Q: Which surface of this hydrolase, from Lactobacillaceae, does the 87-residue minibinder cover?
Target sequence: MADKVVAHPLITIANIIWSFNPLTHLPQVLLVKRAYPPFEGHWALPETLLWRDESADAACIRLIKDKIGVRLSNSATEQLATFTDPDRVSGERALAIAYMTFLPTMPQLRAGYGATEVGWFSRLSVKSC
Starting binder sequence: MRSEVLRELDEAYREPPDKPKPVVEVAFRVVESHPRFLKYMLEYYEEAFERGDTSFLDLREEYRETSGGPESFLAVVEAALERARRR

Modelled complex:
Amino acid sequence: MADKVVAHPLITIANIIWSFNPLTHLPQVLLVKRAYPPFEGHWALPETLLWRDESADAACIRLIKDKIGVRLSNSATEQLATFTDPDRVSGERALAIAYMTFLPTMPQLRAGYGATEVGWFSRLSVKSC
Amino acid sequence: MRSEVLRELDEAYREPPDKPKPVVEVAFRVVESHPRFLKYMLEYYEEAFERGDTSFLDLREEYRETSGGPESFLAVVEAALERARRR
Repeated sequence: MADKVVAHPLITIANIIWSFNPLTHLPQVLLVKRAYPPFEGHWALPETLLWRDESADAACIRLIKDKIGVRLSNSATEQLATFTDPDRVSGERALAIAYMTFLPTMPQLRAGYGATEVGWFSRLSVKSC
Repeated sequence: MRSEVLRELDEAYREPPDKPKPVVEVAFRVVESHPRFLKYMLEYYEEAFERGDTSFLDLREEYRETSGGPESFLAVVEAALERARRR
């Protein structure tokens, strides 16, 4: 039908970043504490908006550099899924492209760009919190 | 990877809960279901054992005693130890 409208969505690049803690020997995932609404103060998986002139793979590498200061090649990260349902984000047409990144050596965290806090979490550490 | 886990992951991105536990749990379900997870785990514990660091063996006891540790995690630790001993 002639009423079809071409989508112009926001695109977020999401990443599950994980490593082994050399002191505890536990696998751990990286979370960031959101600095702004919506969900200010909540611990969330790292994400960024895709820039007009970059590929999703490049944005994933940029996200890792921005949040923890690690520069990686694309070979360290894998695309997992895309989330494209029209209603997934209320009031906004937004897609997410999800990645997973394994870091063989756990990096030292540094103050993140646009985040108030970053942290490594194990399955066990959240029980003690 | 099953669609249920992916739907939970999408929800954690869209509406991060006020506590980290549910996000961590979803993330680990994704990580643990990845085909390379077993490989990375085996390599890590095997290397730790080879350099003489056996403190990871305490994880077997801690997981058993705290109830609810994943059996697949313990099996991977045991497999890594067996592989390292044969080398």

A: Mostly a broad, greasy face built from β-strands. The target's W18, F20, F83, M100 and F102 give it an aromatic, oily character, and V29, L31 and F121 extend it. Polar and charged residues are set around this: H25, H42, E78, D85, R88 and R123. The binder lays helices across the greasy part and runs a loop, residues 15 to 18, past F39 and H42. Structures and binding changes alike are computed by a model that judges predicted interfaces; nothing here is measured, and whether any version really binds is unknown.

Q: Take D18->A + P20->W first. In the parent, which is the starting design, D18 rests against the target's H42, and P20 against W43 and F121. Is it correct to say that this variant is predicted to outperform the parent?

A: Incorrect; predicted performance is on par, so the parent stays. A18 only grazes H42, while W20 keeps W43 and F121 and adds V126. The larger aromatic surface may offset what the loop gives up, but the round can't separate the two.

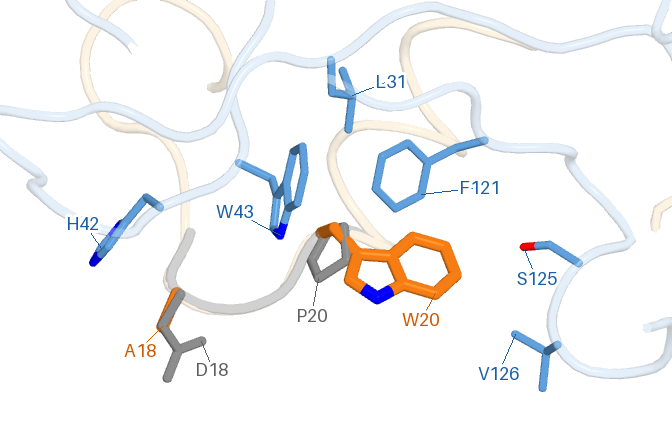
D18->A and P20->W, with the old side chains in gray, the new ones in orange and target residues, including H42, W43, F121 and V126, in blue. Throughout, dashed lines are the polar contacts of just the one model drawn; some don't hold up in repeat predictions, and the text doesn't count them.

Q: The next round changes position 20 alone: P20->A, starting again from a proline that touches W43 and F121. Could it cost the binder some of its grip?

A: No, the predicted grip stays as before, and the parent is unchanged. A20 still reaches both W43 and F121. Alanine is small but nonpolar, which probably suffices for these contacts here.

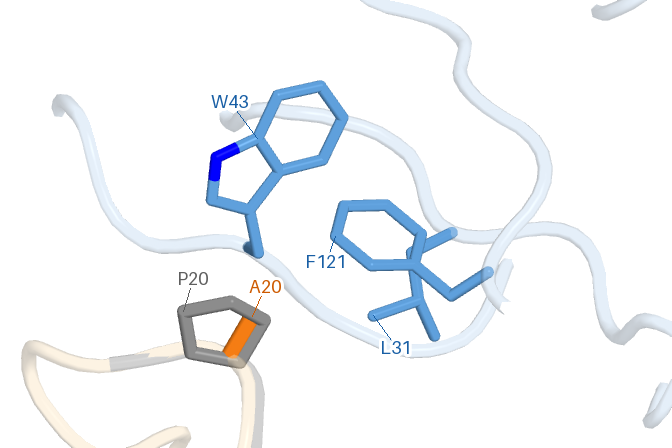
P20->A beside the target's L31, W43 and F121.

Q: Now E15->F + R29->K. E15 lies against the target's F39, and R29 has only marginal contact with R123. Is this variant expected to bind the target worse?

A: No, about equally, by the prediction; neither mutation is kept. F15 still sits on F39, and K29 has no lasting contact. An aromatic side chain suits F39 on paper, yet no net gain is computed for the pair.

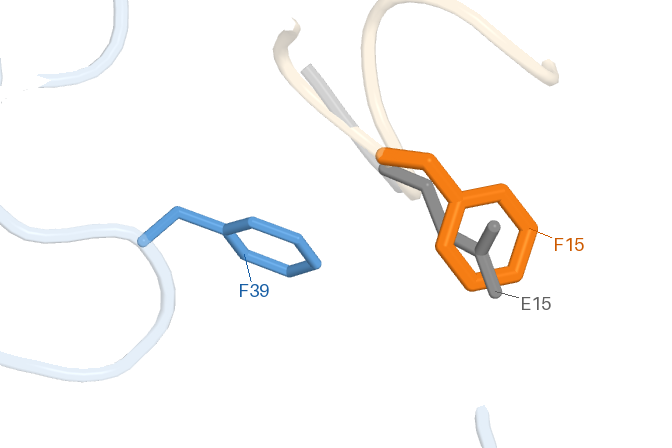
E15->F next to the target's F39.

Q: P16->F + E32->L comes next. P16 touches F39 and A44, and its backbone hydrogen-bonds to H42. E32 forms a salt bridge with the target's R123. In which direction does the pair push predicted binding?

A: Nowhere; it stays put, and so does the parent. F16 keeps its old contacts, including the backbone bond, and adds R34. L32 has no charge to pair with R123 and merely grazes it. The extra surface at 16 may make up for the lost salt bridge, though the round can't show that.

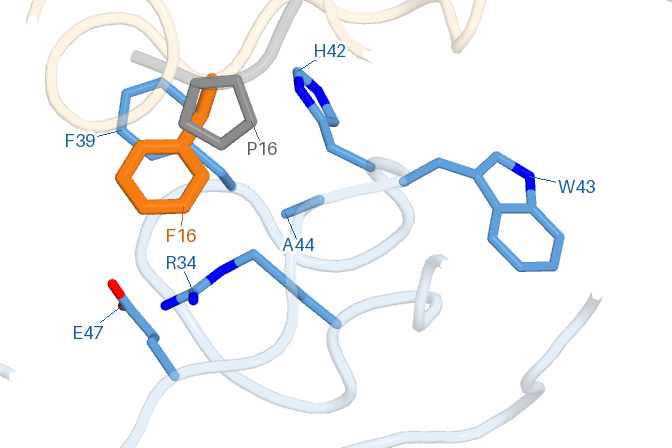
P16->F among target residues R34, F39, H42, W43, A44 and E47.

Q: Then R29->A + L59->F. R29 is still only marginally in contact with R123, while L59 covers the target's H25 and L26. Is it correct to say that this variant is predicted to outperform the parent?

A: Incorrect; the two are predicted to be level, and the parent carries on. A29 is as marginal as the arginine was. F59 keeps L26, gives up H25, and picks up T24 and L124. One greasy side chain has replaced another, so an even trade is plausible.

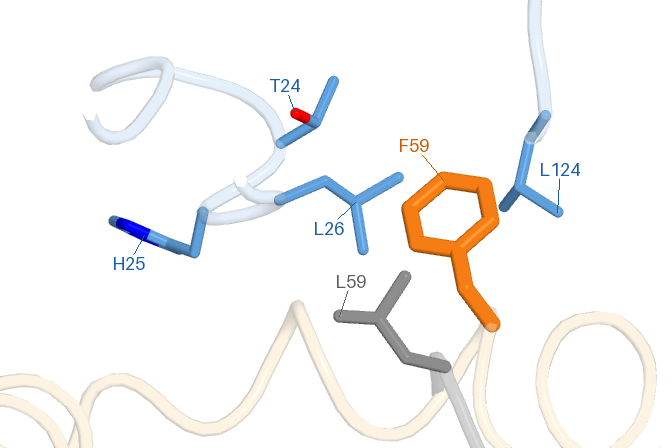
L59->F near the target's T24, H25, L26 and L124.

Q: The following round is P17->S + S67->R. P17 hydrogen-bonds to the target's H42 through its own backbone, and S67 touches nothing steadily. Could the pair cost the binder some of its grip?

A: No, the predicted grip is unchanged, and neither mutation is adopted. S17 now bonds backbone to backbone with W43, and R67 comes only marginally near K127. Position 17 works through its backbone, which may be why a new side chain matters little. R67 and K127 are both positive, so little attraction is expected there.

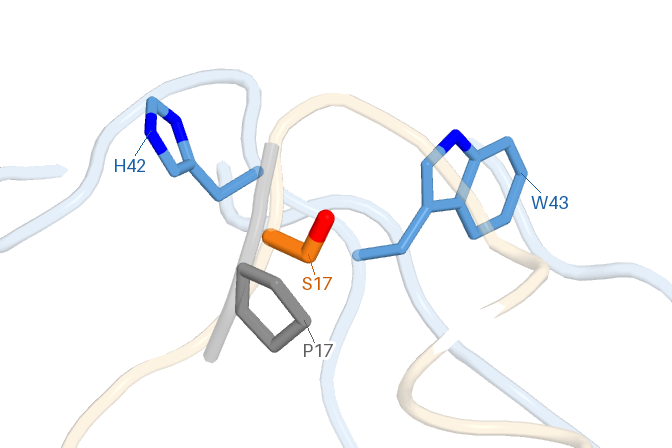
P17->S by the target's H42 and W43.

Q: V31->P is tried alone. V31 sits in the middle of helix 2, against the target's W18 and M100. Is this variant expected to bind the target worse?

A: Yes, worse, by the prediction, so the valine remains. P31 has only slight contact with W18 and M100. Proline fits poorly inside a helix, which probably disturbs how this stretch meets the greasy face.

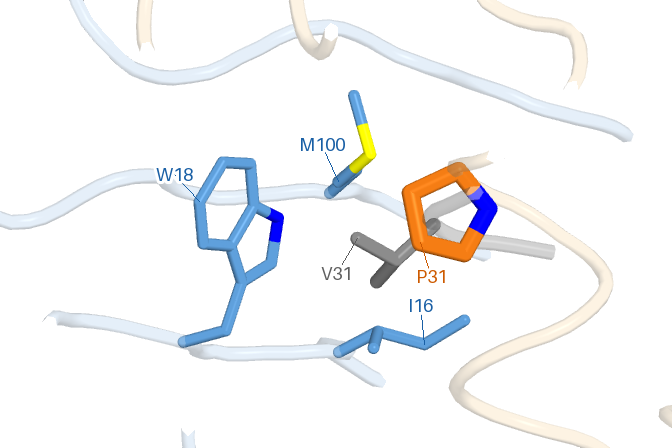
V31->P facing the target's I16, W18 and M100.

Q: Next is D10->N. D10 touches the target's F83 and forms a salt bridge with R88. In which direction does this mutation push predicted binding?

A: Neither up nor down; the parent holds. N10 stays on F83 and replaces the salt bridge with a hydrogen bond to R88. That polar contact may be enough to stand in for the charge.

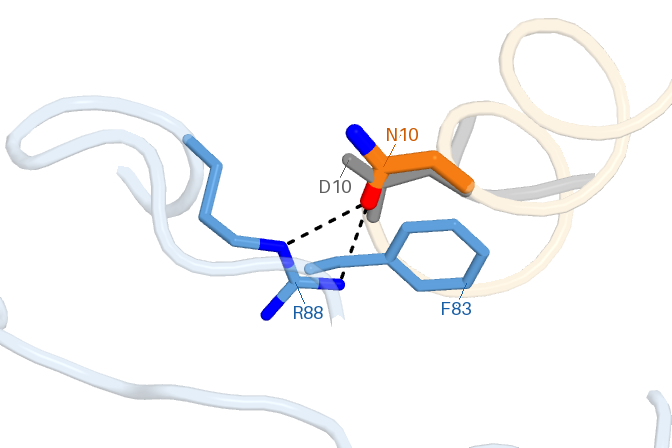
D10->N with the target's F83 and R88.

Q: The same position changes again in D10->E + A27->S. D10 has the contacts just described, and A27 lies on the target's V29. Is it correct to say that this variant is predicted to outperform the parent?

A: Incorrect; it is predicted to do about as well, and the parent stays. E10 keeps both F83 and the salt bridge with R88, and S27 keeps V29. Glutamate has the same charge as aspartate, and serine is nearly as small as alanine, so little changes chemically.

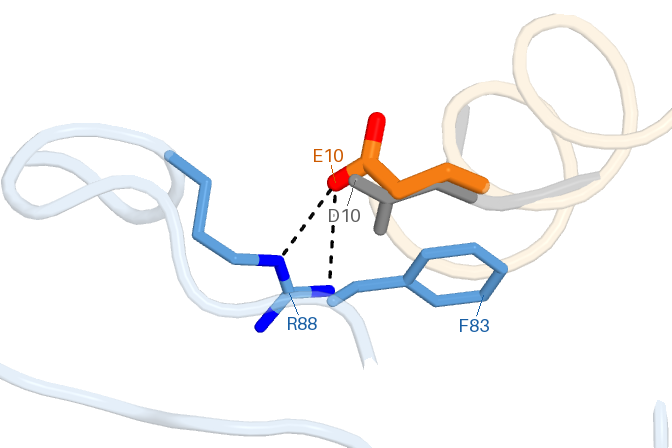
D10->E with the target's F83 and R88.

Q: D10->K + Y40->I reverses the charge at 10 and removes a ring at 40, where Y40 lies against the target's W18 and F102. Could the pair cost the binder some of its grip?

A: No, the grip is predicted to tighten. Both mutations are carried forward, making a new parent with K10 and I40. K10 remains on F83 but now forms its salt bridge with the target's D85, and I40 keeps W18 and F102. A positive side chain suits D85, and isoleucine is greasy enough for its aromatic neighbors, but the round doesn't say which mutation helps.

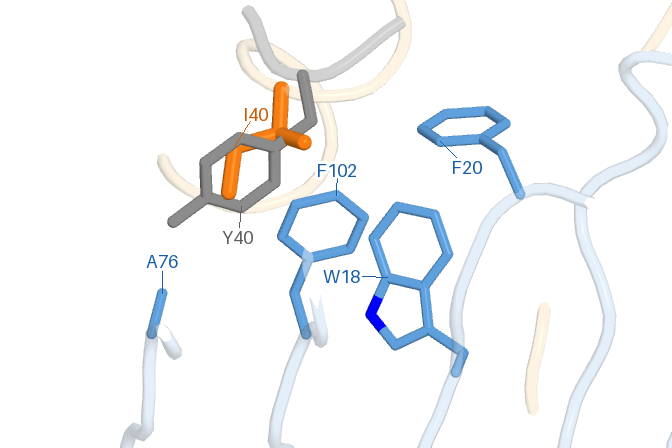
Y40->I with the target's W18, F20, A76 and F102.

Q: On that new parent, F37->L. F37 reaches the target's W18, A76, E78, M100 and F102. Is this variant expected to bind the target worse?

A: Yes, worse, by the prediction, and F37 is retained. L37 holds on to W18 alone. Leucine is smaller and has no aromatic ring, so it probably leaves much of this patch uncovered.

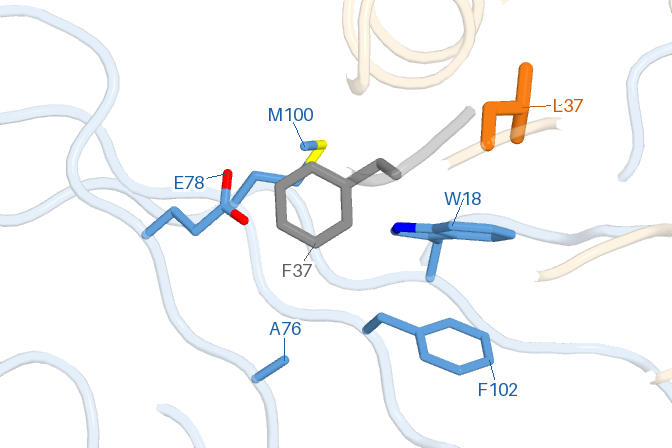
F37->L with the target's W18, A76, E78, M100 and F102.

Q: E25->D follows. In the current parent, E25 lies along the target's R123 and forms a salt bridge with it. In which direction does the mutation push predicted binding?

A: Downward, so the glutamate stays. D25 has the same charge but scarcely meets R123, and the salt bridge is gone. The shorter side chain probably falls short of the arginine.

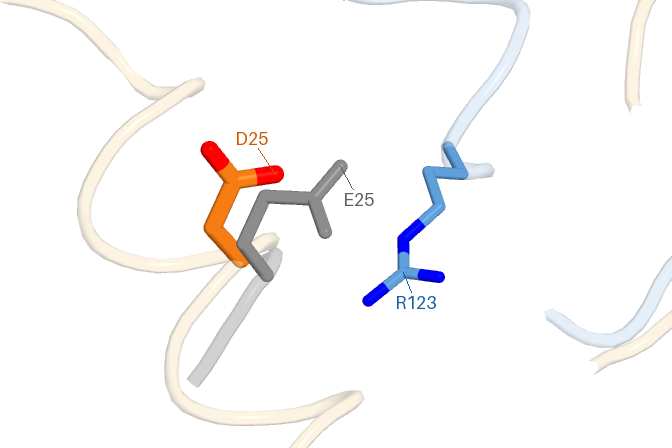
E25->D opposite the target's R123.

Q: P70->S also concerns R123, which P70 touches from a loop. Is it correct to say that this variant is predicted to outperform the parent?

A: Incorrect; the prediction puts it on par, and P70 stays. S70 makes only faint contact with R123. E25 loses its salt bridge in this round too, without a predicted cost, so that bond alone may not account for the E25->D result.

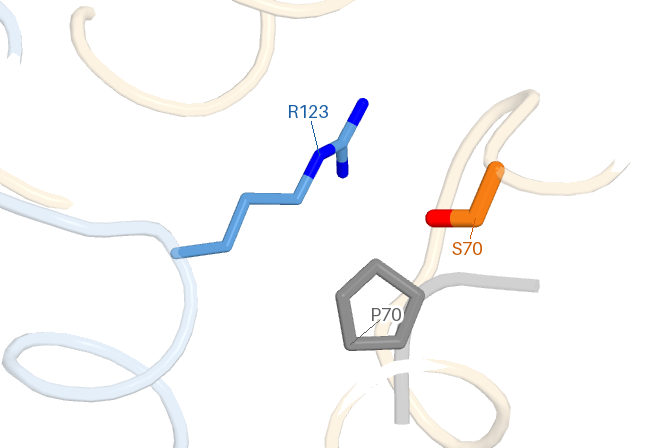
P70->S near the target's R123, with the old binder laid onto the new pose.

Q: A48->L places a larger side chain on helix 3, where A48 has no steady contact with the target. Could it cost the binder some of its grip?

A: No, the grip is predicted to tighten, and L48 joins K10 and I40 in the parent. L48 now lies against the target's H25. Y45 and D53 each lose a contact with that histidine, yet the balance is favorable, probably because leucine covers surface that alanine is too small to reach.

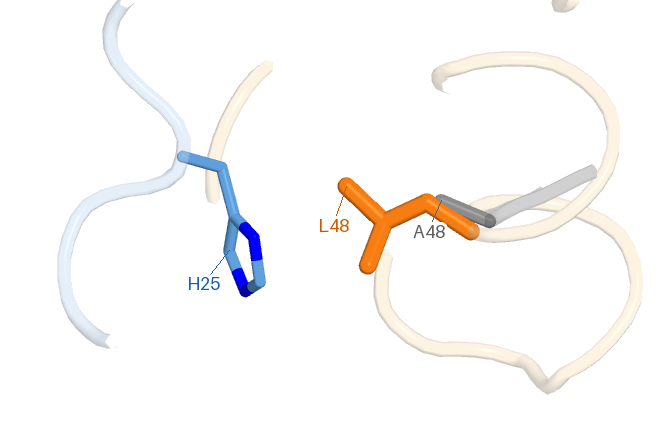
A48->L beside the target's H25.

Q: With L48 in place, R14->G. R14 lies along the target's R88, although both are positively charged. Is this variant expected to bind the target worse?

A: Yes, and by a large predicted margin; R14 remains. G14 touches nothing on the target. Glycine has no side chain to offer and tends to loosen a helix, so either effect could contribute.

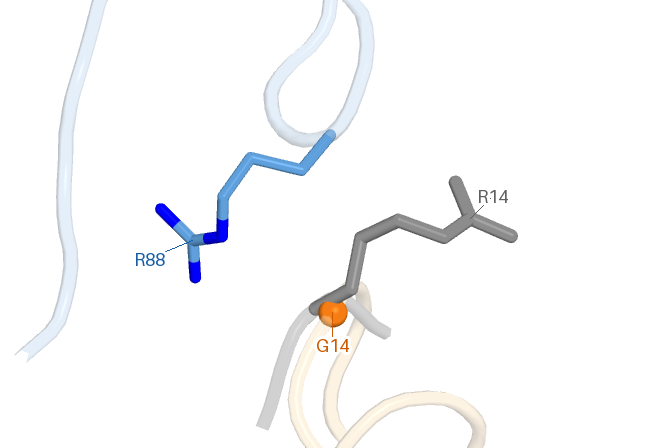
R14->G near the target's R88.

Q: D18->P + V24->A comes next. D18 touches H42 and also hydrogen-bonds to it through its backbone. V24 sits on the target's V29, F121 and V126. In which direction does the pair push predicted binding?

A: Sharply downward, so neither mutation is taken up. P18 still touches H42 but loses the backbone bond, and P17 loses its own bond to H42. A24 has only faint contact with its old partners. Alanine's smaller size and proline's rigidity are both plausible causes, and this round can't divide the blame.

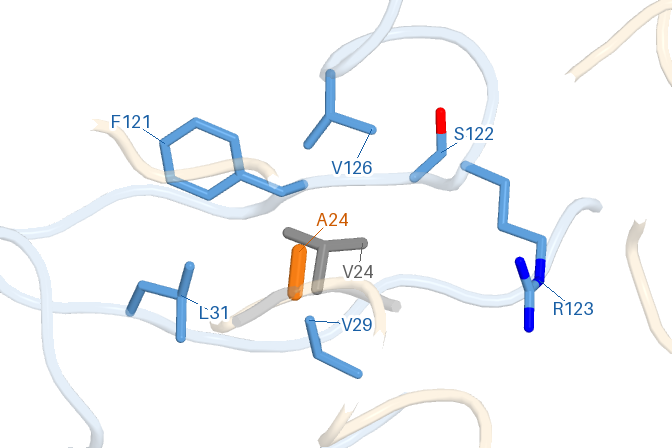
V24->A among the target's V29, L31, F121, S122, R123 and V126.

Q: D18->P returns, now with E65->L. D18 has the same contacts with H42, and E65 touches nothing on the target. Is it correct to say that this variant is predicted to outperform the parent?

A: Incorrect; it is predicted to do far worse, and the parent stands. P18 has no steady contact, P17 again loses its bond to H42, and L65 is as idle as E65. With D18->P common to both large losses, the rigid proline is the likelier culprit, though it is never tested alone.

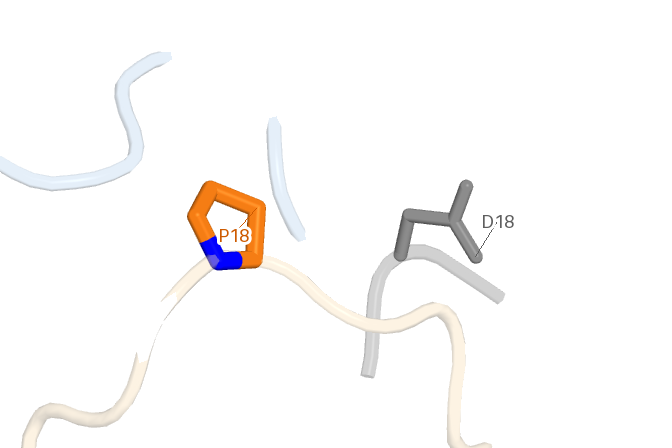
D18->P, with the old binder laid onto the new pose and no target residue close enough to be drawn.

Q: Finally P20->A again, this time on the parent with K10, I40 and L48. P20 still touches W43 and F121. Could the mutation cost the binder some of its grip?

A: Yes, a great deal, according to the prediction, and P20 stays. A20 still touches W43 and F121, so its own contacts don't explain the loss. Elsewhere, P17 loses a backbone bond with W43, and V23 and V30 each lose a contact. The same mutation was neutral on the starting design, so its predicted effect depends on the background or is simply uncertain.

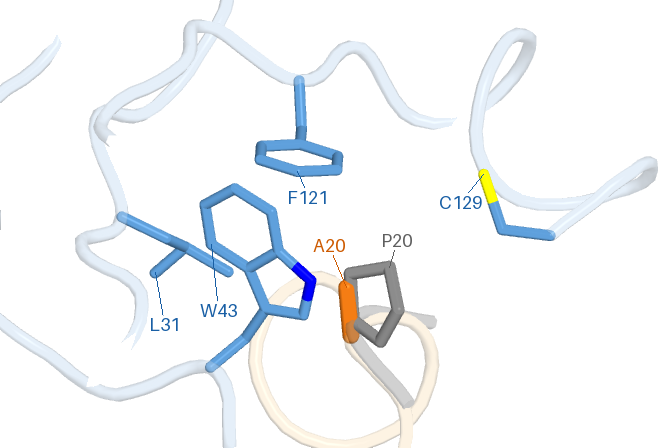
P20->A on the later parent, with the target's L31, W43, F121 and C129.

Q: Which design is the overall best, then?

A: The parent with D10->K, Y40->I and A48->L, which is predicted to bind better than the starting design.
Final binder sequence: MRSEVLRELKEAYREPPDKPKPVVEVAFRVVESHPRFLKIMLEYYEELFERGDTSFLDLREEYRETSGGPESFLAVVEAALERARRR

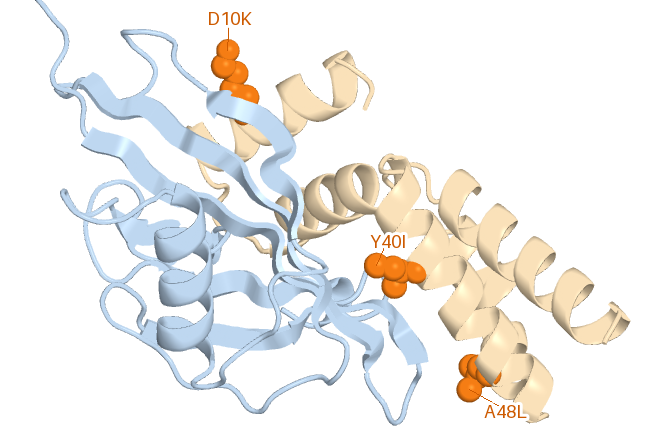
The whole final complex, with the target in pale blue, the binder in pale orange and the side chains that differ from the start as orange spheres.

Q: What does this target want from a binder?

A: Above all, the predictions favor greasy side chains, well matched in size, over the strand face. Position 37 wants phenylalanine, which spans W18, M100 and F102 where leucine falls short. Position 31 wants a residue that suits a helix, such as valine, and not proline. Isoleucine serves at 40, at least alongside K10. Near H25, leucine at 48 is favored over alanine.

Around the rim, position 14 needs a real side chain; arginine works despite facing R88, and glycine is to be avoided. Position 10 is forgiving: aspartate, asparagine and glutamate come out level, and lysine, which can pair with D85, belongs to a better pair. Facing R123, glutamate is favored over aspartate at 25, but salt bridges to this arginine aren't always decisive, since E32->L came at no net cost alongside P16->F.

In the loop, the backbone bonds to H42 look worth protecting. Side chains at 15, 16 and 17 can change without a predicted penalty, at least in the pairs tried, but proline at 18 is best avoided, with the caveat that it always came with a second mutation. Keeping proline at 20 is the cautious choice, because alanine there is neutral in one background and very costly in another.